Engineer: The target is aspercryptin biosynthesis cluster protein B from Eurotiales, or possibly one domain of it.

Target sequence: MRMANRIGAGRKSALQLSHLRTRLTSSAAAVATAPTLDPAPVPAPAAAPREWLVLFPDMPNVLDRRLEIRPRHSPNFVRLHKEQWVTWAGPIFEKHTFPGNPRRPFKGSVMVVNDVSKEQIWERLKSDPYIQERIWDLDNARVIPFVTNMRRTPKK

The starting design is an 88-residue minibinder: MEEKFYKRVEKLKEKYLNDEEAILFDALQSAAAVKIKKKKGLSFVLAAFKVEAKHFKKMGPEGEEQLKIYNKYIKKVAKIEKELKEEE

This is the structural model for those sequences.
Amino acid sequence: MRMANRIGAGRKSALQLSHLRTRLTSSAAAVATAPTLDPAPVPAPAAAPREWLVLFPDMPNVLDRRLEIRPRHSPNFVRLHKEQWVTWAGPIFEKHTFPGNPRRPFKGSVMVVNDVSKEQIWERLKSDPYIQERIWDLDNARVIPFVTNMRRTPKK
Amino acid sequence: MEEKFYKRVEKLKEKYLNDEEAILFDALQSAAAVKIKKKKGLSFVLAAFKVEAKHFKKMGPEGEEQLKIYNKYIKKVAKIEKELKEEE
């Protein structure tokens, strides 16, 4: 029972398959095809991507299900990080435990993403197993305009 | 007992896996941990790997990229498990 299907999409184009539904904000559209009939000088530039802080709390009582389907969720984030759409991310826990604990008490996820609008962020994430399987509590999700001012590079 | 084992696994992940591979391995450990709770004594990473590889294989072309990623790492996973068994 899964919807993570991108068959036939053009390369890297996330625009083609928003057939699920429009969210709170108006249908923010596919970006690429805004034709003009006049051969004008350069059209107005499309909005540049900006950073957004995205926080997804987990639904109550989902830990075992979250752990079970995590292998289907994590490869998507590895890909999004390689594309530099996600620039950092990580899980949120109820508390820290020992390193490598496979039963860490997950309670949410946080990420910094680069996109032009909340609507496009939703389009990128709507097929994530944690959304499809209701691991993330979307009613309490936050998508917040953000700027990274400082980032620590691990010392070597 | 269990804590010591997973801490050792973390060191082997650092030794043999890059960051992306470690994230995928960690996800498999989590899935296996759920199954171990309900079954005795299975090798937790191989069992989880088999489950997820079957899932991507059944997806057909849609899962082909993910299946390729899992197959690419299979040698590293086997090497980690071999070292864990030999160090006891």
């Amino acid at each position: 029972m899964r919807m993570a299907n991108r068959i036939g999409a053009g390369r890297k184009s996330a625009l083609q398959l928003s057939h699920l539904r429009t969210r709170l904000t108006s249908s923010a559209a596919a970006v690429a095809t805004a034709p003009t009939l006049d051969p004008a000088p350069v059209p107005a530039p499309a909005a540049a991507p900006r950073e957004w802080l995205v926080l997804f709390p987990d639904m109550p009582n989902v830990l075992d299900r979250r752990l079970e389907i995590r292998p289907r969720h994590s490869p998507n984030f590895v890909r999004l990080h390689k594309e530099q759409w996600v620039t950092w991310a990580g899980p949120i826990f109820e508390k820290h435990t020992f390193p490598g604990n496979p039963r860490r008490p997950f309670k949410g996820s946080v990420m910094v993403v680069n996109d032009v609008s909340k609507e496009q962020i939703w389009e990128r994430l709507k097929s994530d197993p944690y959304i499809q399987e209701r691991i993330w509590d979307l009613d309490n999700a936050r998508v917040i305009p953000f700027v990274t001012n400082m980032r620590r590079t691990p010392k070597k | 007992m269990e804590e010591k084992f997973y801490k050792r696994v973390e060191k082997l992940k650092e030794k043999y896996l890059n960051d992306e591979e470690a994230i995928l391995f960690d996800a498999l450990q989590s899935a296996a941990a759920v199954k171990i709770k309900k079954k005795k004594g299975l090798s937790f990473v191989l069992a989880a790997f088999k489950v997820e590889a079957k899932h991507f294989k059944k997806m057909g072309p849609e899962g082909e990229e993910q299946l390729k990623i899992y197959n690419k790492y299979i040698k590293k996973v086997a090497k980690i498990e071999k070292e864990l068994k030999e160090e006891e």

Where is the site?

Analyst: It spans the target's helical stretch from D64 to K82 and nearby loops, notably F98 to F106. Binder helix 2 supplies most of the contacts. Every structure and binding effect discussed here is predicted by computation, not measured.

Engineer: What do Y6→R in binder helix 1 and A27→L in helix 2 do?

Analyst: They are expected to hurt badly. Y6 rested against the target's F98 and P102, and A27 against its R70 and P71. Leucine may be too bulky there, but the variant has no reliable placement to inspect.

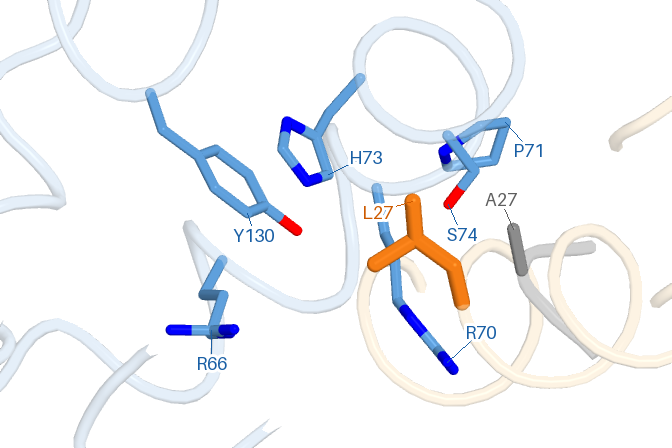
A27→L, overlaid on the earlier pose near target R70, P71 and S74, with the old side chain gray, the new orange and target residues blue. Here and below, any dashes link polar atoms that lie close in one sampled model; the discussion ignores those that don't recur across predictions.

Engineer: And I23→E with S30→D, both in helix 2?

Analyst: The modelled interface improves, making this the running best. Position 23 trades contact with the target's V78 for a salt bridge to R70 and a hydrogen bond to S74. Position 30 replaces hydrogen bonds to target R70 and the P102 backbone with salt bridges to R70 and R104, and now touches F106. Acidic side chains plausibly suit these arginines, though the mutations share the credit.

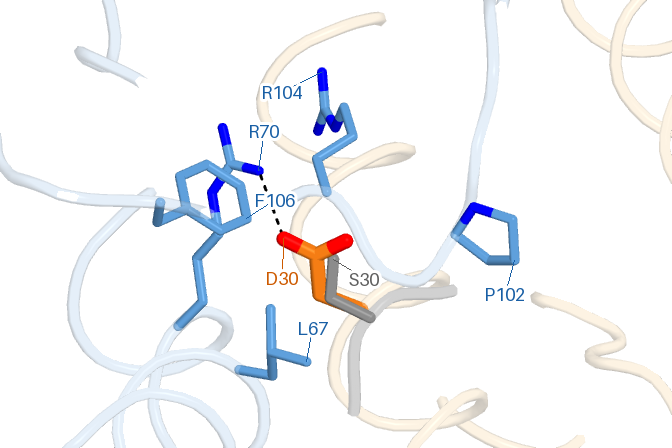
S30→D among target L67, R70, P102, R104 and F106.

Engineer: What about L24→F and A27→W in helix 2, with E52→Y in helix 3?

Analyst: That is computed to be strongly unfavorable, with no dependable pose. All three original residues touched the target's P71 or P75, where aromatic rings may not fit.

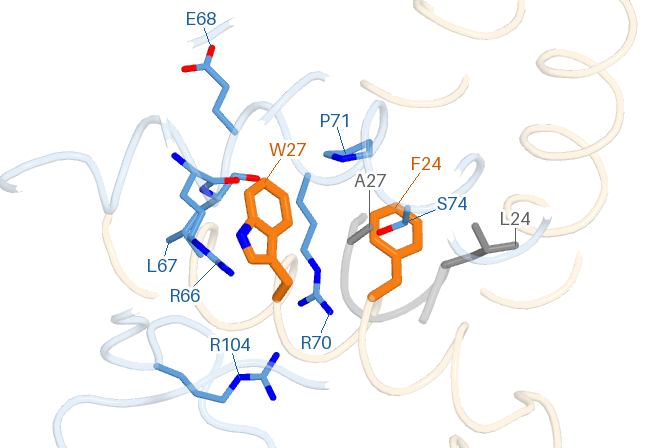
A27→W and L24→F, overlaid on the earlier pose near target R70, P71 and S74.

Engineer: Suppose A27→L comes with D19→K, also in helix 2.

Analyst: The modelled interface deteriorates sharply, and placement is again uncertain. D19 had no lasting target contact, so suspicion falls on crowding at binder position 27, although it never changes alone.

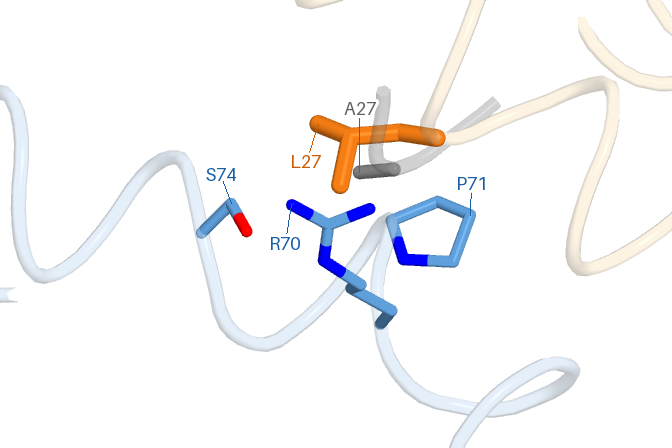
A27→L beside target R70, P71 and S74.

Engineer: How do D30→L and A33→K in helix 2 fare?

Analyst: They are expected to hurt greatly. The binder shifts, and L30 retains only the target's F106, since leucine cannot form salt bridges. K33 loses alanine's contact with target P102 and may be unwelcome near the arginines.

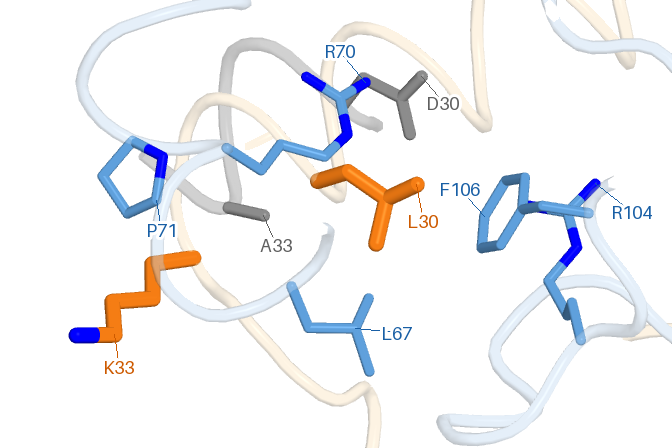
D30→L and A33→K near target L67, R70, R104 and F106, with the old binder overlaid on the new pose.

Engineer: What of L24→E and V34→I on that helix?

Analyst: The pair is computed to be very unfavorable. I34 adds the target's E68, but E24 keeps only V78, losing S74 and P75, and helix 3 lets go of target P71 and R72. A charge probably suits this largely nonpolar patch poorly.

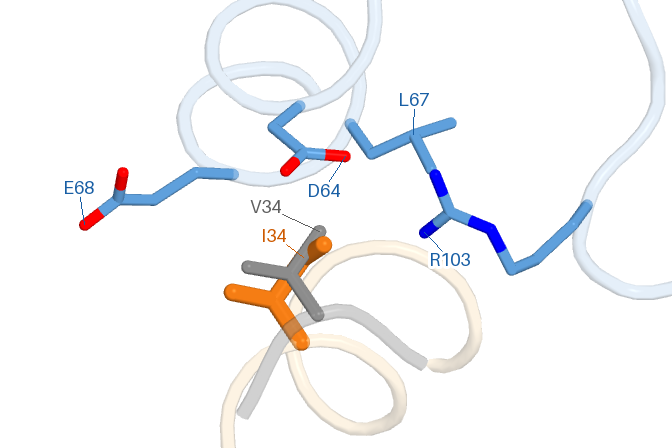
V34→I with target D64, L67, E68 and R103.

Engineer: And Y6→T in helix 1 with I69→E in helix 4?

Analyst: The modelled interface deteriorates severely, leaving no trustworthy pose. Y6 covered the target's F98, G100 and P102, while I69 met P75 and V78. Both replacements remove hydrophobic surface, which may explain it.

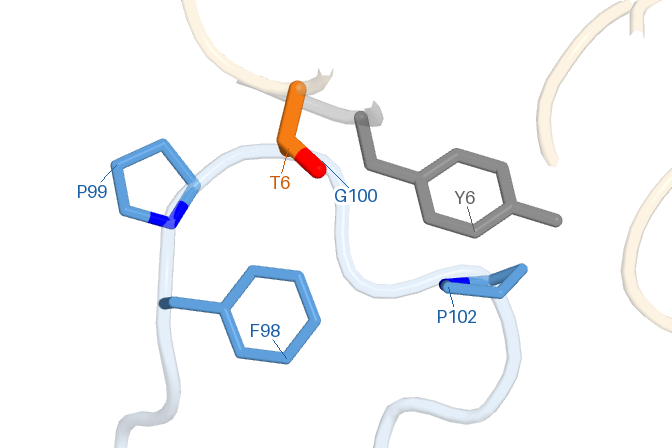
Y6→T, overlaid on the earlier pose by target F98, P99, G100 and P102.

Engineer: What happens when D30→L is paired with its neighbor A31→H?

Analyst: It is expected to hurt substantially. L30 touches the target's L67, P102 and F106 but forfeits the salt bridges, and H31 loses alanine's backbone hydrogen bond to L67. Both L30 variants suggest that hydrophobic contact cannot replace the charge.

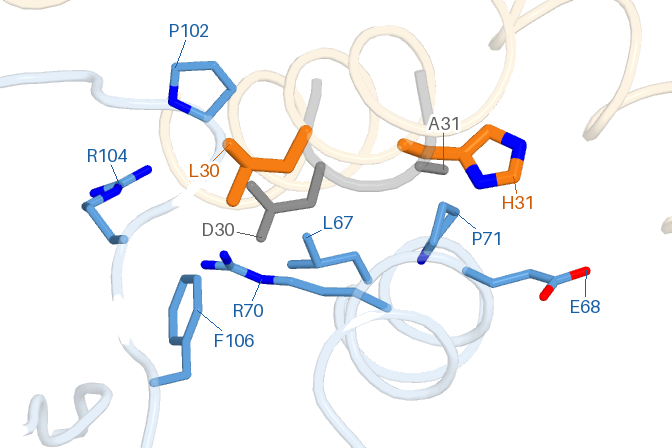
D30→L and A31→H amid target L67, E68, R70, P71, R104 and F106.

Engineer: How about L42→M in a binder loop and V77→I in helix 4?

Analyst: These are expected to help, and both join the running best. Neither position steadily touches the target, before or after. Binder Y73 gains a hydrogen bond to target K82, but any link to the mutations is unclear.

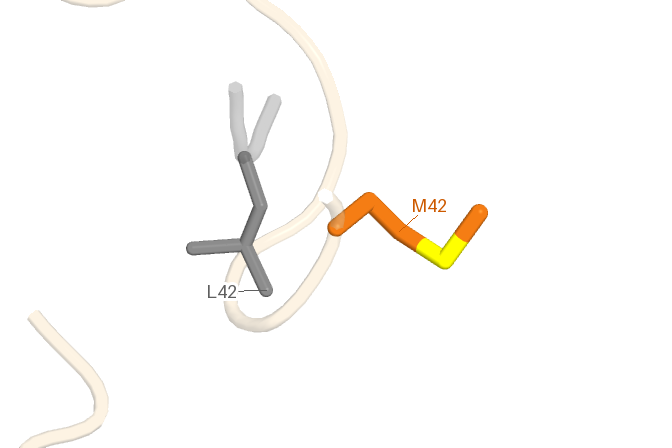
L42→M, with no target residue close enough to draw.

Engineer: Next, K7→E in helix 1 with L28→F in helix 2?

Analyst: The result is computed to be highly unfavorable. The positions still touch the target's P99 and P71, respectively, but binder K35, E52 and H55 lose target E68, P71 and R72. The larger ring may displace its neighbors.

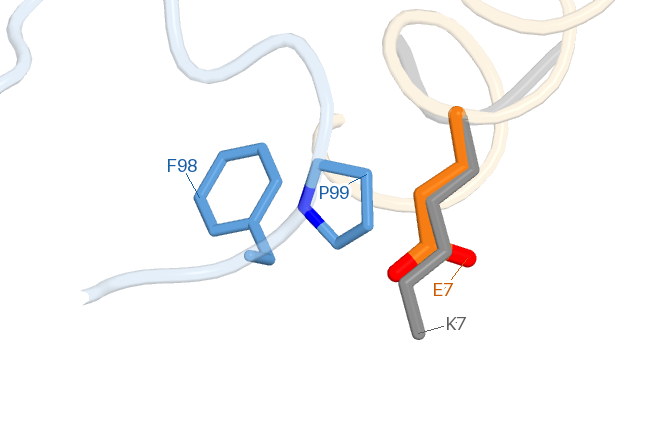
K7→E beside target F98 and P99.

Engineer: What about R8→K in helix 1, Q29→Y in helix 2 and K85→E in helix 4?

Analyst: The modelled interface deteriorates markedly. Positions 8 and 85 stay off the target. Q29 only grazed the target's G100 and P102, whereas tyrosine presses against both and hydrogen-bonds to the G100 backbone. However, binder H55 and F56 lose target R72, and I69 loses P75, perhaps outweighing that gain.

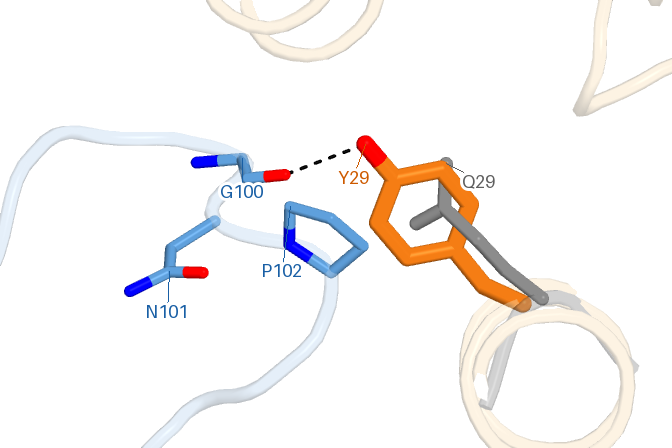
Q29→Y against target G100, N101 and P102.

Engineer: And L28→F together with Q29→Y?

Analyst: They are expected to hurt a great deal. Y29 makes the same loop contacts and F28 stays on the target's P71, while binder K35, E52 and H55 again disengage. Extra bulk here may disturb the fit elsewhere.

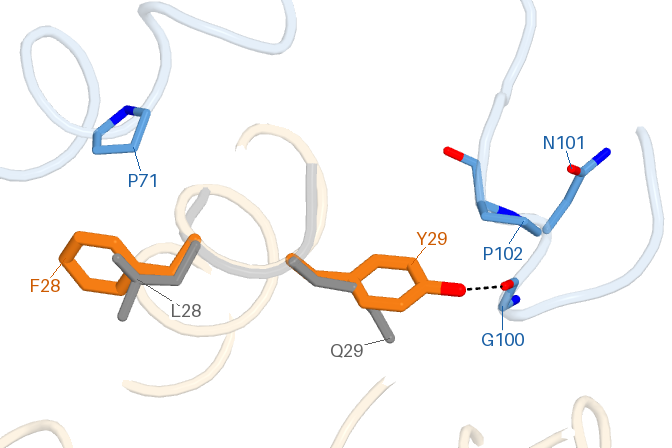
Q29→Y and L28→F near target P71, G100, N101 and P102.

Engineer: What if K7→E accompanies F49→L in helix 3?

Analyst: That is computed to be heavily unfavorable. E7 keeps the target's P99, and position 49 has no stable target contact either way. Binder K35, E52 and H55 detach even without F28, so those losses are not specific to that ring. Altered packing within the binder is one possibility.

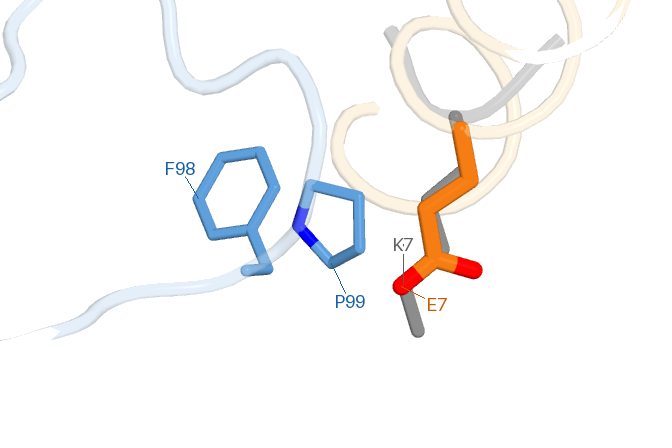
K7→E next to target F98 and P99.

Engineer: How do Y6→F and E10→Q in helix 1 turn out?

Analyst: The modelled interface deteriorates steeply. Q10 preserves contact with the target's P99 and G100, but F6 holds only P102, giving up F98 and G100. The tyrosine hydroxyl may help seat the ring.

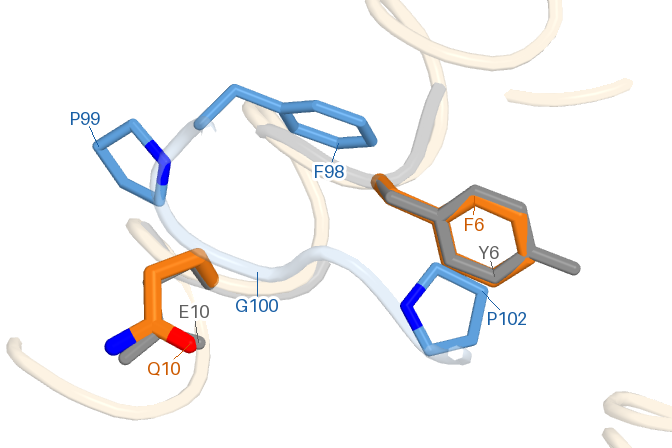
Y6→F and E10→Q along target F98, P99, G100 and P102.

Engineer: And E10→D in helix 1 with E23→F in helix 2?

Analyst: Expect them to hurt considerably. The shorter D10 keeps the target's G100 but loses P99. F23 lies against target S74, F77 and V78, yet sacrifices the R70 salt bridge and S74 hydrogen bond, which probably matter more.

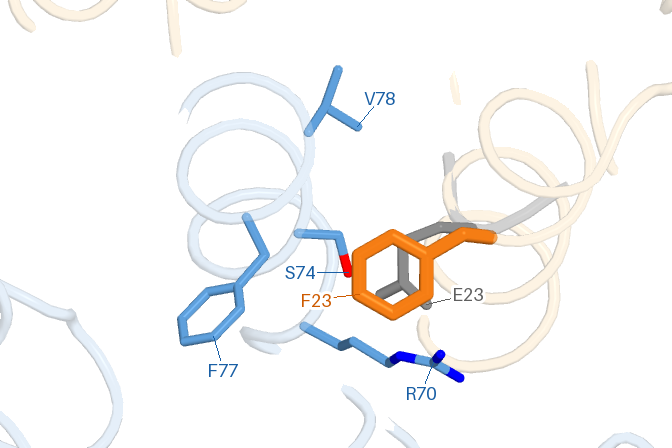
E23→F with target R70, S74, F77 and V78.

Engineer: What about K7→E with Q66→M and Y73→I, the latter two in helix 4?

Analyst: The combination is computed to be favorable and becomes the running best. M66 exchanges a hydrogen bond to the target's R72 backbone for packing against that residue, while keeping P75. Binder M59 also reaches R72, and F56 meets P71. E7 now only brushes target P99, and I73 drops the bond to K82. Flexible, nonpolar methionine may suit the proline and arginine's carbon chain, but its effect is not isolated.

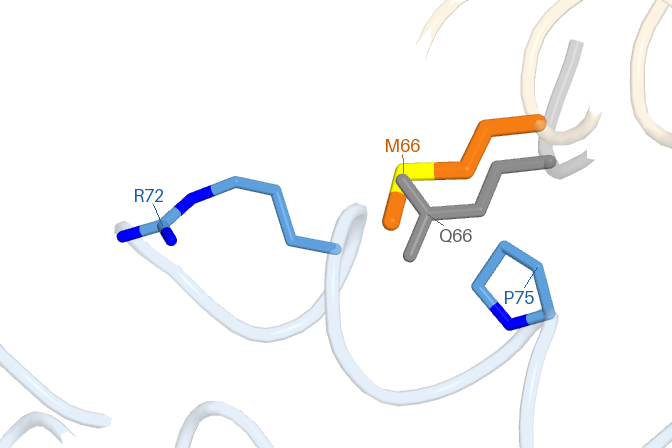
Q66→M against target R72 and P75.

Engineer: And E3→F in helix 1 with E23→T and A31→H in helix 2?

Analyst: The modelled interface deteriorates dramatically. F3 loses the target's F98, and T23 loses R70, S74 and V78. H31 hydrogen-bonds to the backbone of target L67 and E68, apparently too little to compensate.

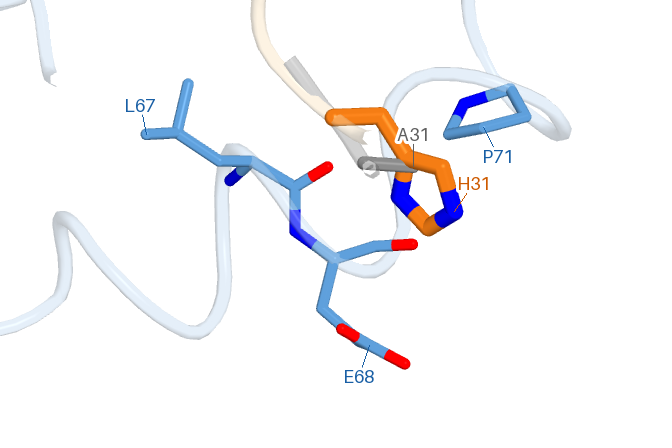
A31→H beside target L67, E68 and P71.

Engineer: Which design is best overall?

Analyst: The one carrying K7→E, I23→E, S30→D, L42→M, Q66→M, Y73→I and V77→I. It is predicted to be far better than the start, with a confidently modelled interface.

Its sequence is: MEEKFYERVEKLKEKYLNDEEAELFDALQDAAAVKIKKKKGMSFVLAAFKVEAKHFKKMGPEGEEMLKIYNKIIKKIAKIEKELKEEE

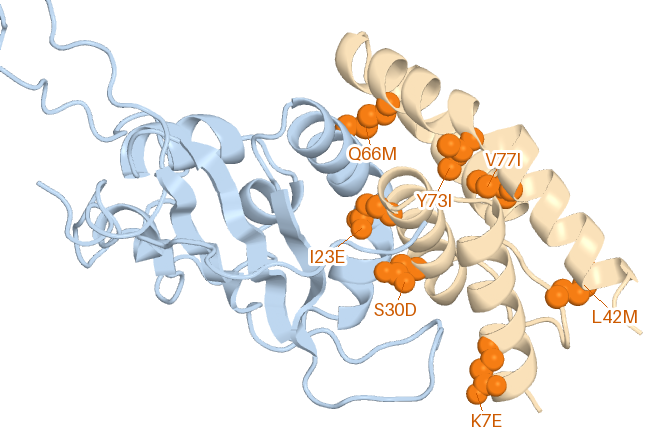
The final complex, with the target pale blue, the binder pale orange and side chains changed from the start as orange spheres.

Engineer: So what does this target want from a binder?

Analyst: The predictions favor acidic side chains at binder positions 23 and 30, flanking the target's R70, with small alanines at 27 and 31 against P71. They favor hydrophobic L24, L28, M66 and I69 around the target's P71, R72, P75 and V78. At the edges, binder Y6 covers the target's F98 to P102 loop, and binder E20 pairs with target K82.

They disfavor removing either central acid, enlarging positions 27, 28, 29 or 31, replacing Y6, or putting charge at 24 or 69. Because the mutations come in groups, these preferences are inferences, and added contacts at one position often accompany losses elsewhere.